The surface our binder covers is a patch of helices and loops on a peptidase C51 domain-containing protein, where arginines and acidic side chains share space with leucine, valine and proline.

Here is the target: MSQKYEQLRYKAAAIAVQEESRNVREEGENNRGPRIDVYKLRANSPLSANHNWCGFFVYYCLSEAARWYNQQLPFIPEKLWSGGRLTEWAGLNPDAVVSAPPYLPGDFYVMNHGHIGIVVEHSGGDVLKTVDGNQSSVGKGKSLRHRKRHLADMRVVIRI

And here is our starting minibinder, 90 residues long: MSEFEVKGEIKKDKKGNKKMYIAVLDEEDNAYTYVIKNGKEKFYADAPAKKKPEVRKRFKEIAKEIAEELLKAWEEANNSNFYRPQFKVK

Modelled complex:
């Protein structure tokens, strides 16, 4: 694991928590909303493309943290457009794969069903404390939410 | 800085109907998105921007001005099915 991105990882987790506090939710078309549009634009996704936005959100957190520290991420934004693309990147970058606790703020993951999320608190066991986009909630549209995720549901966990 | 980043997008569907998106971003990445479909307009604002009426008014004015420029530029680009220019507005 690289010391190069340690501060970036903690900052990305903090940004994820801060974004969740904004009460982000879909508005208008599916997979659209004023804040979600920001995530899509940052990830170079057309607004008209009907893509689930969990990966765009994680890319926003990482890229904003990278801007804060004047660093470049080790991937282009398209790698986070889907769980499949991110899984492929992880297969080509095995040194970035986290296979055992602890899980740290700024770790990000693909779940077995393809969902992408980010760890926001130190997790010493098999329960990850996360913030996730594109989550069902009470009320209109999908939103950002704090979640507790189980390691058994993870396809891959990544630490850059 | 007094410049605003504005992203424009026009897409045509298979029937030739066009839909236009204009996103105006402030320095804090709050967004106002202006959407036109079949002559109908919708204006979406990020929650913090909704609480600042002067920002809403200014961004709405910018988005409408850029909508006119976007249509003109799209026509000059031979009415492509997908067109995604970037603008800076002072």
């Amino acid at each position: 694991m690289s010391q190069k991105y340690e501060q970036l990882r903690y900052k990305a987790a903090a940004i994820a928590v801060q974004e969740e506090s904004r009460n982000v939710r879909e508005e208008g078309e599916n997979n659209r909303g004023p804040r979600i549009d920001v995530y899509k634009l940052r990830a170079n996704s057309p607004l008209s493309a009907n893509h689930n936005w969990c990966g765009f959100f994680v890319y926003y957190c990482l890229s904003e943290a990278a801007r804060w520290y004047n660093q470049q991420l080790p991937f282009i934004p398209e790698k986070l457009w889907s769980g499949g693309r991110l899984t492929e990147w992880a297969g080509l970058n095995p040194d970035a794969v986290v296979s055992a606790p602890p899980y740290l703020p700024g770790d990000f993951y693909v779940m077995n069903h393809g969902h992408i999320g980010i760890v926001v608190e130190h997790s010493g066991g098999d329960v990850l404390k996360t913030v996730d986009g594109n989550q069902s909630s009470v009320g209109k549209g999908k939103s950002l939410r704090h979640r507790k995720r189980h390691l058994a549901d993870m396809r891959v966990v990544i630490r850059i | 800085m007094s410049e605003f980043e504005v992203k424009g997008e026009i897409k045509k569907d298979k029937k030739g109907n066009k839909k236009m998106y204009i996103a105006v971003l402030d320095e804090e990445d709050n967004a106002y998105t202006y959407v036109i479909k079949n002559g109908k307009e919708k204006f979406y604002a990020d929650a913090p921007a909704k609480k600042k009426p002067e920002v809403r008014k200014r961004f709405k004015e910018i988005a409408k001005e850029i909508a006119e420029e976007l249509l003109k530029a799209w026509e000059e680009a031979n009415n492509s099915n997908f067109y995604r220019p970037q603008f800076k507005v002072k």

All the structures and effects on binding here are computed predictions, with nothing measured at the bench.

The binder approaches mainly with its strands. Its K7 rests on target L41, its E9 hydrogen-bonds to the target's L47–S48 loop, and its D29 and D46 pair with target arginines. We compare each variant with the parent sequence, meaning the best binder so far.

We begin with Y21H, D29L and A31P, which together score far below the parent sequence. No reliable complex emerges. Originally, binder Y21 hydrogen-bonds to target E29 and binder D29 pairs with target R42. Leucine cannot keep that pairing, and proline may distort the strand.

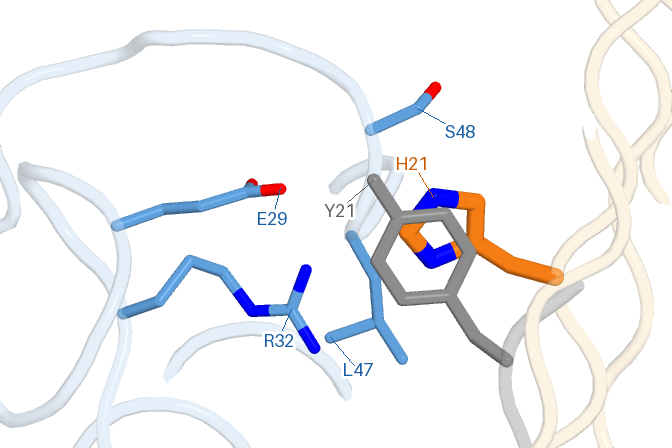
Y21H beside target E29, R32, L47 and S48, with the old side chain gray, the new one orange and the target's residues blue. Dashes in these pictures mark polar contacts in a single prediction; the text counts only contacts that most of the models share.

Next come Y21L, D29Q, D46G and R84E, a set predicted to be very damaging. The binder's placement becomes uncertain. Removing the acids that face target R22, R35 and R42 could matter, as could losing the tyrosine ring.

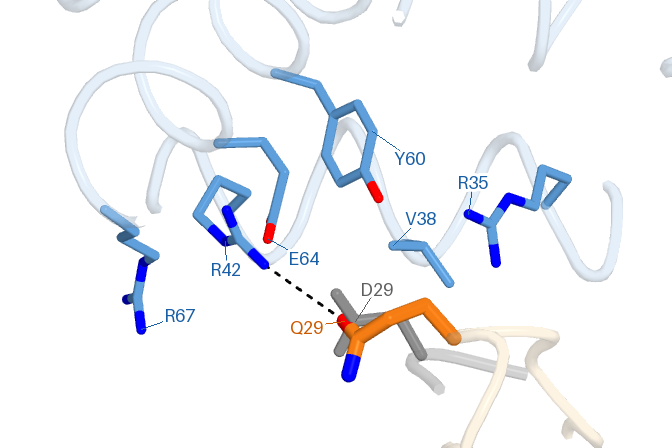
D29Q with target R35, V38, R42 and E64.

Combining N30E, V35T, K64E and R84P is expected to hurt badly. Of the original residues, only binder R84 makes a firm contact, a hydrogen bond to target N44. Proline cannot replace it, but without a trustworthy complex the cause stays open.

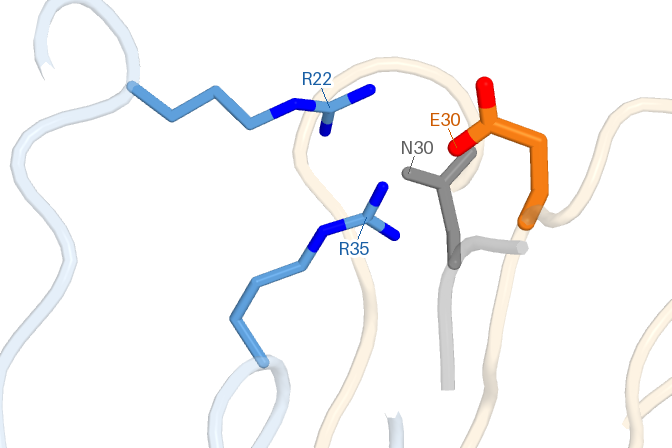
N30E near target R22 and R35.

With E28D, L70Y and R84H, predicted binding weakens sharply, again leaving no dependable arrangement. Histidine may fall short of target N44. Binder L70 makes no lasting target contact, so tyrosine there might instead disturb the fold.

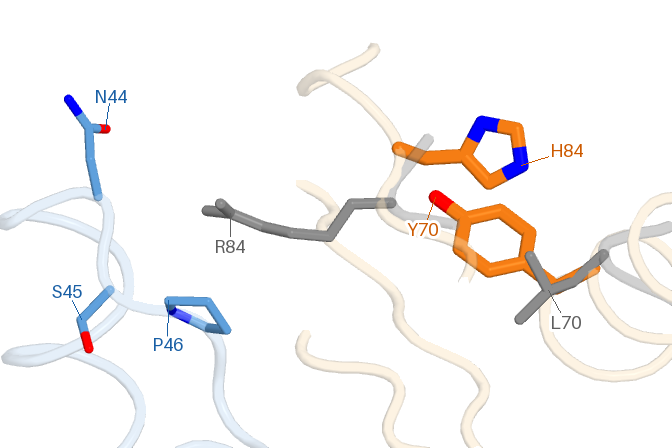
R84H and L70Y, with target N44, S45 and P46.

The variant carrying E9R, F82L and R84K scores far below the parent sequence and cannot be placed with confidence. Binder E9 ordinarily hydrogen-bonds to the backbone of target L47 and S48, and arginine is presumably a poor substitute for that acceptor. The binder also gives up the ring lying on target P46.

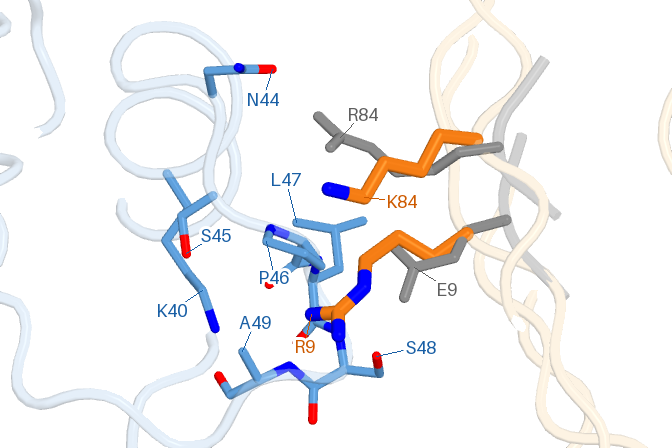
E9R and R84K, laid onto the parent's pose, near target K40 and N44 through A49.

Now take K7Y, L25Y, E28D and D29E, which are expected to hurt greatly. Bulky tyrosines might crowd target V38 and L41, although there is no convincing complex to check. Our parent sequence is still the starting one.

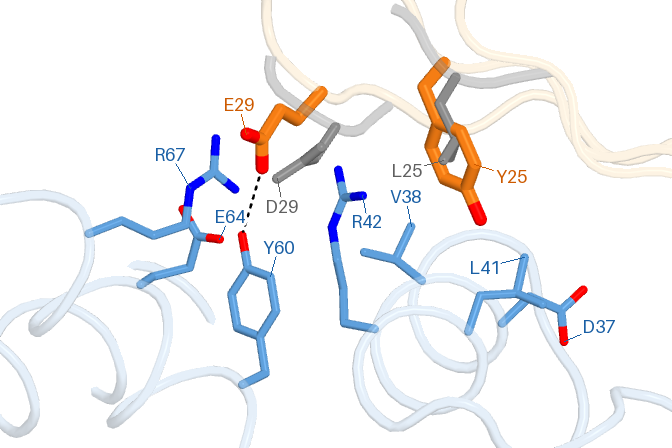
D29E and L25Y with target V38, L41, R42 and E64.

A23L, E28N and P48E are together predicted to strengthen binding. Binder A23 only grazes the target, whereas leucine reaches target D37, V38, L41 and L47, plausibly filling a largely hydrophobic gap. The binder's new N28 and E48 make no persistent contact, while its E5 gains a salt bridge to target R42. Leucine is the likeliest contributor, though it is not tested alone. All three mutations carry forward.

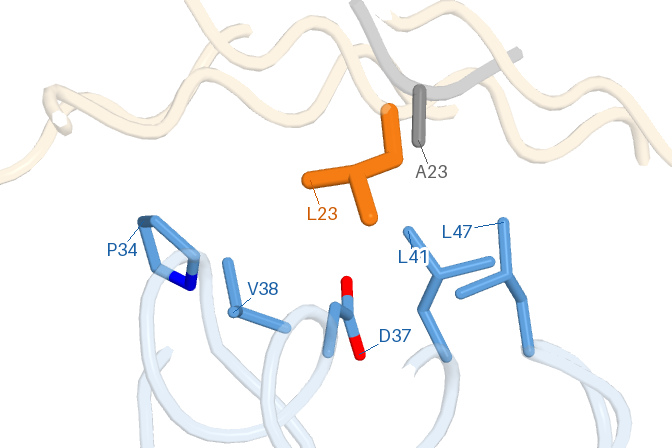
A23L among target D37, V38, L41 and L47.

On this new parent sequence, K19L, L23F and L25A are predicted to be damaging, and are dropped. Phenylalanine misses target L47, suggesting that shape matters beyond size. Binder position 19 loses its salt bridge to target E29, which binder K37 takes over, and binder E5 lets go of target R42.

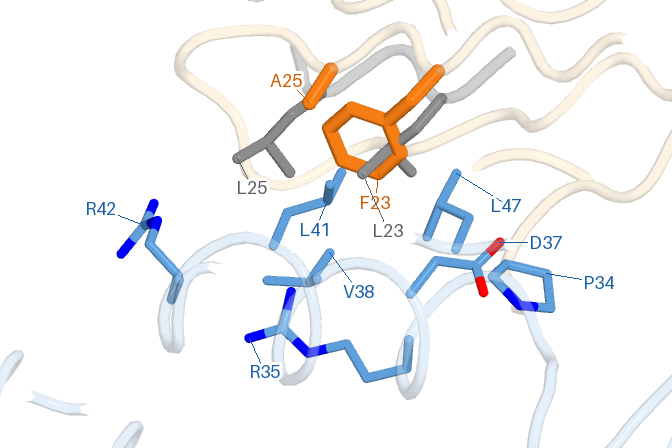
L23F and L25A with target D37, V38, L41 and L47.

The pair F4L and V35T scores above the parent sequence, and both are kept. Neither new side chain holds onto the target. Target E29 switches partners, from binder K19 and Y21 to binder K37, but the contacts do not really explain the gain.

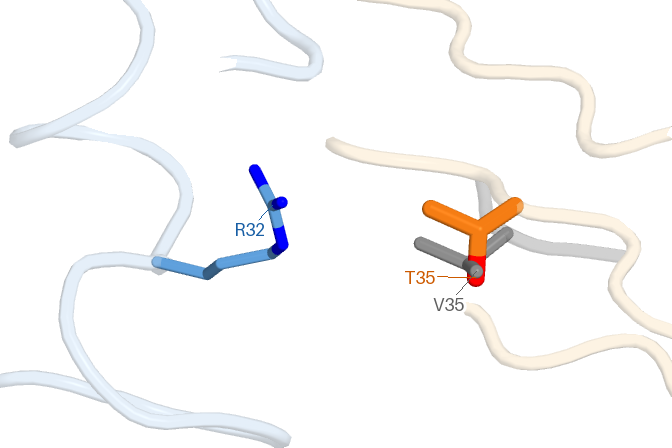
V35T near target R32.

E5I, D46S and K64E are predicted to weaken binding greatly. Isoleucine forfeits the salt bridge to target R42, and serine those to target R22 and R35. Binder D29 and E48 pick up target R22, apparently without making up the difference.

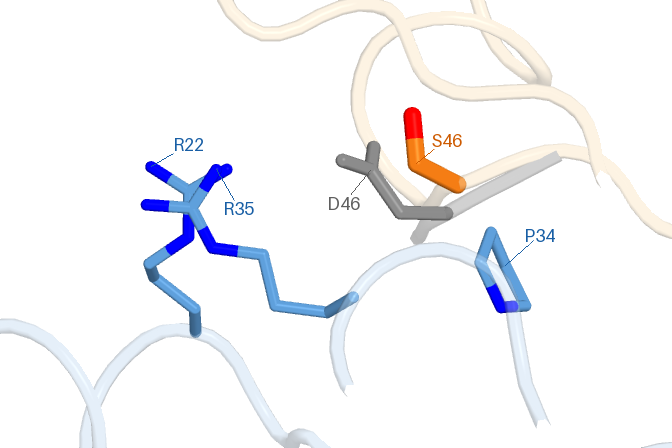
D46S beside target R22, P34 and R35.

Put D46S with A47E and N78G, and the variant scores below the parent sequence. Serine again trades salt bridges for contact with target P34, binder E47 sits near the like-charged target E27, and binder L23 slips off target L47. Any of these could contribute, while binder G78 has no regular target partner.

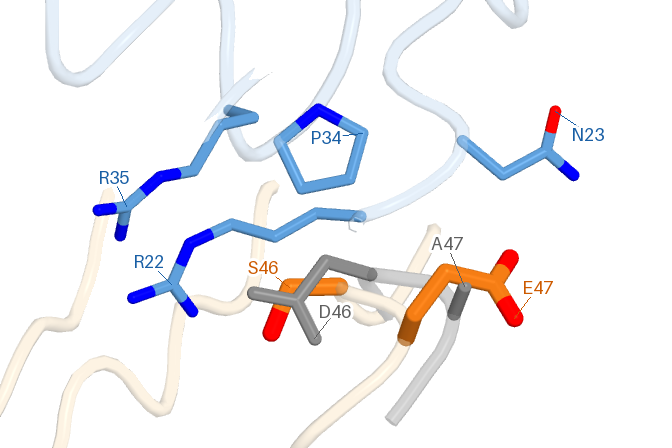
D46S and A47E with target R22, N23, P34 and R35.

For L25Q, K37R and R84K, the prediction is much weaker binding. Binder Q25 still touches target V38, and binder R37 still pairs with target E29. The cost may lie elsewhere, since binder E5, L23 and D46 lose their links to target R42, L47 and R35, respectively.

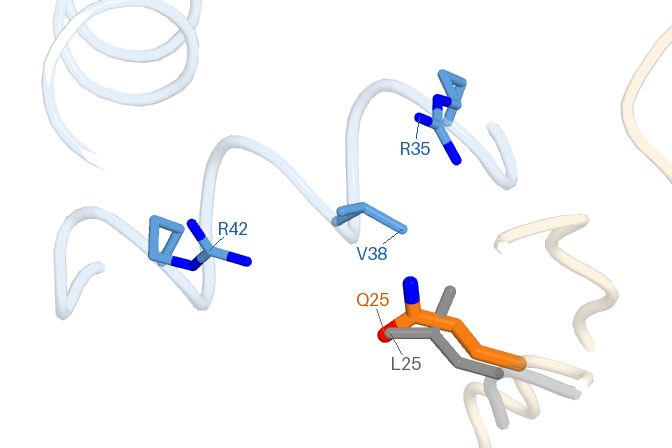
L25Q near target R35, V38 and R42.

K11R, I22K, K50G and F82M are expected to hurt severely, and no credible complex appears. Glycine removes the charge that pairs with target E27 and may loosen a binder helix, while lysine at binder position 22 may upset the fold. The parent sequence stands.

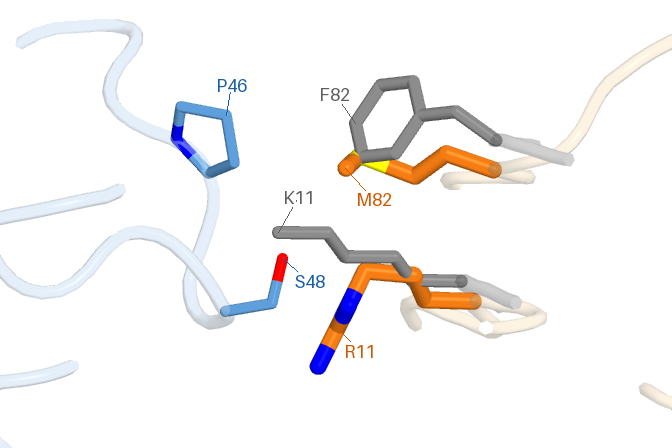
F82M and K11R with target P46 and S48.

Then we have A47E, F82E and R84N, which are predicted to be advantageous and are carried forward. Binder position 82 leaves target P46, and binder E47 lies near target E27, neither an obvious benefit. The gain may come from resettling along the first strand: binder E5 now leans on target L41, binder K7 hydrogen-bonds to the backbone of target S45, and binder E9 nestles against target S48.

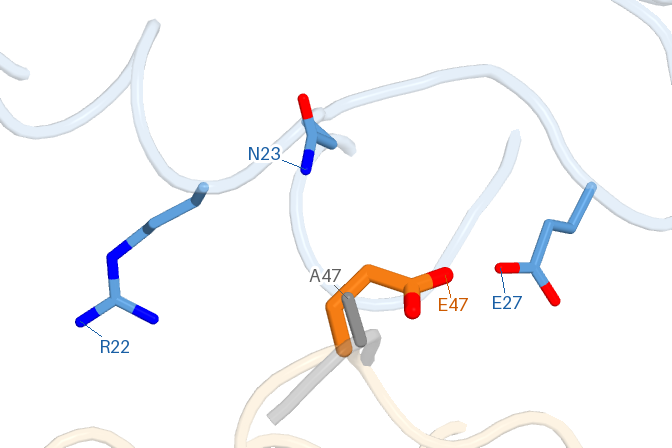
A47E near target R22, N23 and E27.

Introducing K7E, E9P and L23V gives a variant that scores far below this parent sequence. Proline abandons the backbone hydrogen bonds to target L47 and S48, although binder E7 takes them over. The shorter valine keeps target L41 but loses target D37, V38 and L47, so poorer filling is a plausible cause, as is a disrupted strand.

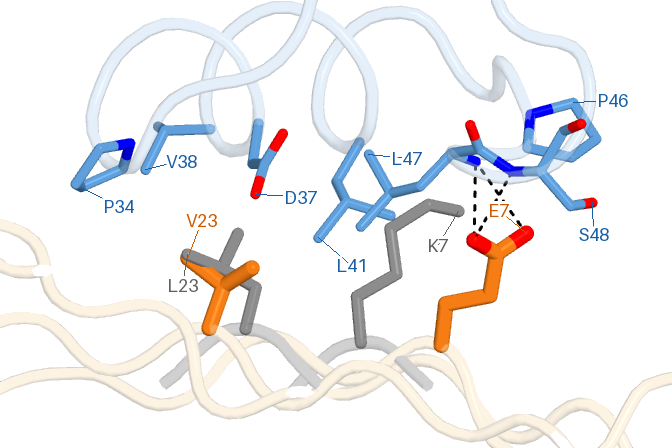
K7E and L23V with target V38, L41, P46, L47 and S48.

V24L, D46S, I66V and N78G are expected to help, and all are kept. Binder S46 rests against target R35 in place of a salt bridge, and the others make no sustained target contact, so the interface offers no clear explanation. Notice that D46S, A47E and N78G, unfavorable together earlier, are now all present. Their effect seems to depend on the surrounding sequence.

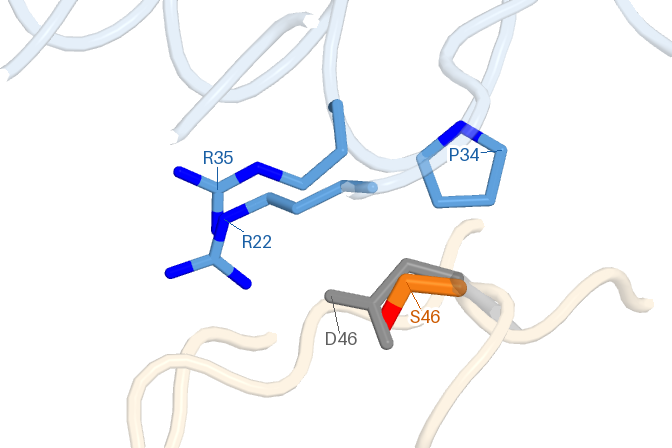
D46S with target R22, P34 and R35.

That variant is the best overall, and it is predicted to bind far better than the start: MSELEVKGEIKKDKKGNKKMYILLLDENDNAYTYTIKNGKEKFYASEEAKKKPEVRKRFKEIAKEVAEELLKAWEEAGNSNEYNPQFKVK

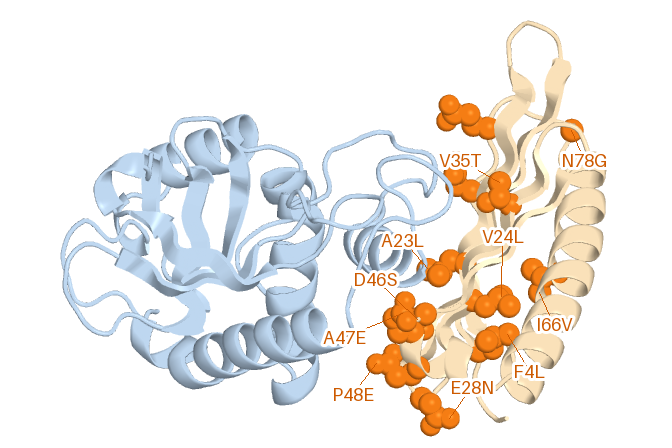
The whole final complex, with the target pale blue, the binder pale orange and side chains that differ from the start as orange spheres.

So what does this target want? The predictions favor leucine at binder position 23, against target V38, L41 and L47, with binder L25 and K7 alongside. They favor keeping an acceptor, binder E9, at the target's L47–S48 backbone, and a small hydroxyl, binder T33, by target D37. Aromatic rings stay too: binder Y21 on target R32 and L47, and binder Y44 on target P34, though binder T33 and Y44 are never varied.

Around that center, the favored designs match charges. Binder E5, D29 and E48 meet the target arginines R42, R35 and R22, while binder K37 and K50 meet target E29 and E27. Binder position 46 can do without its acid in a suitable background.

The predictions lean against prolines in the contacting strands, phenylalanine or valine at position 23, and changes that separate binder E5 from target R42. Because the mutations always come in groups, each of these preferences remains an inference.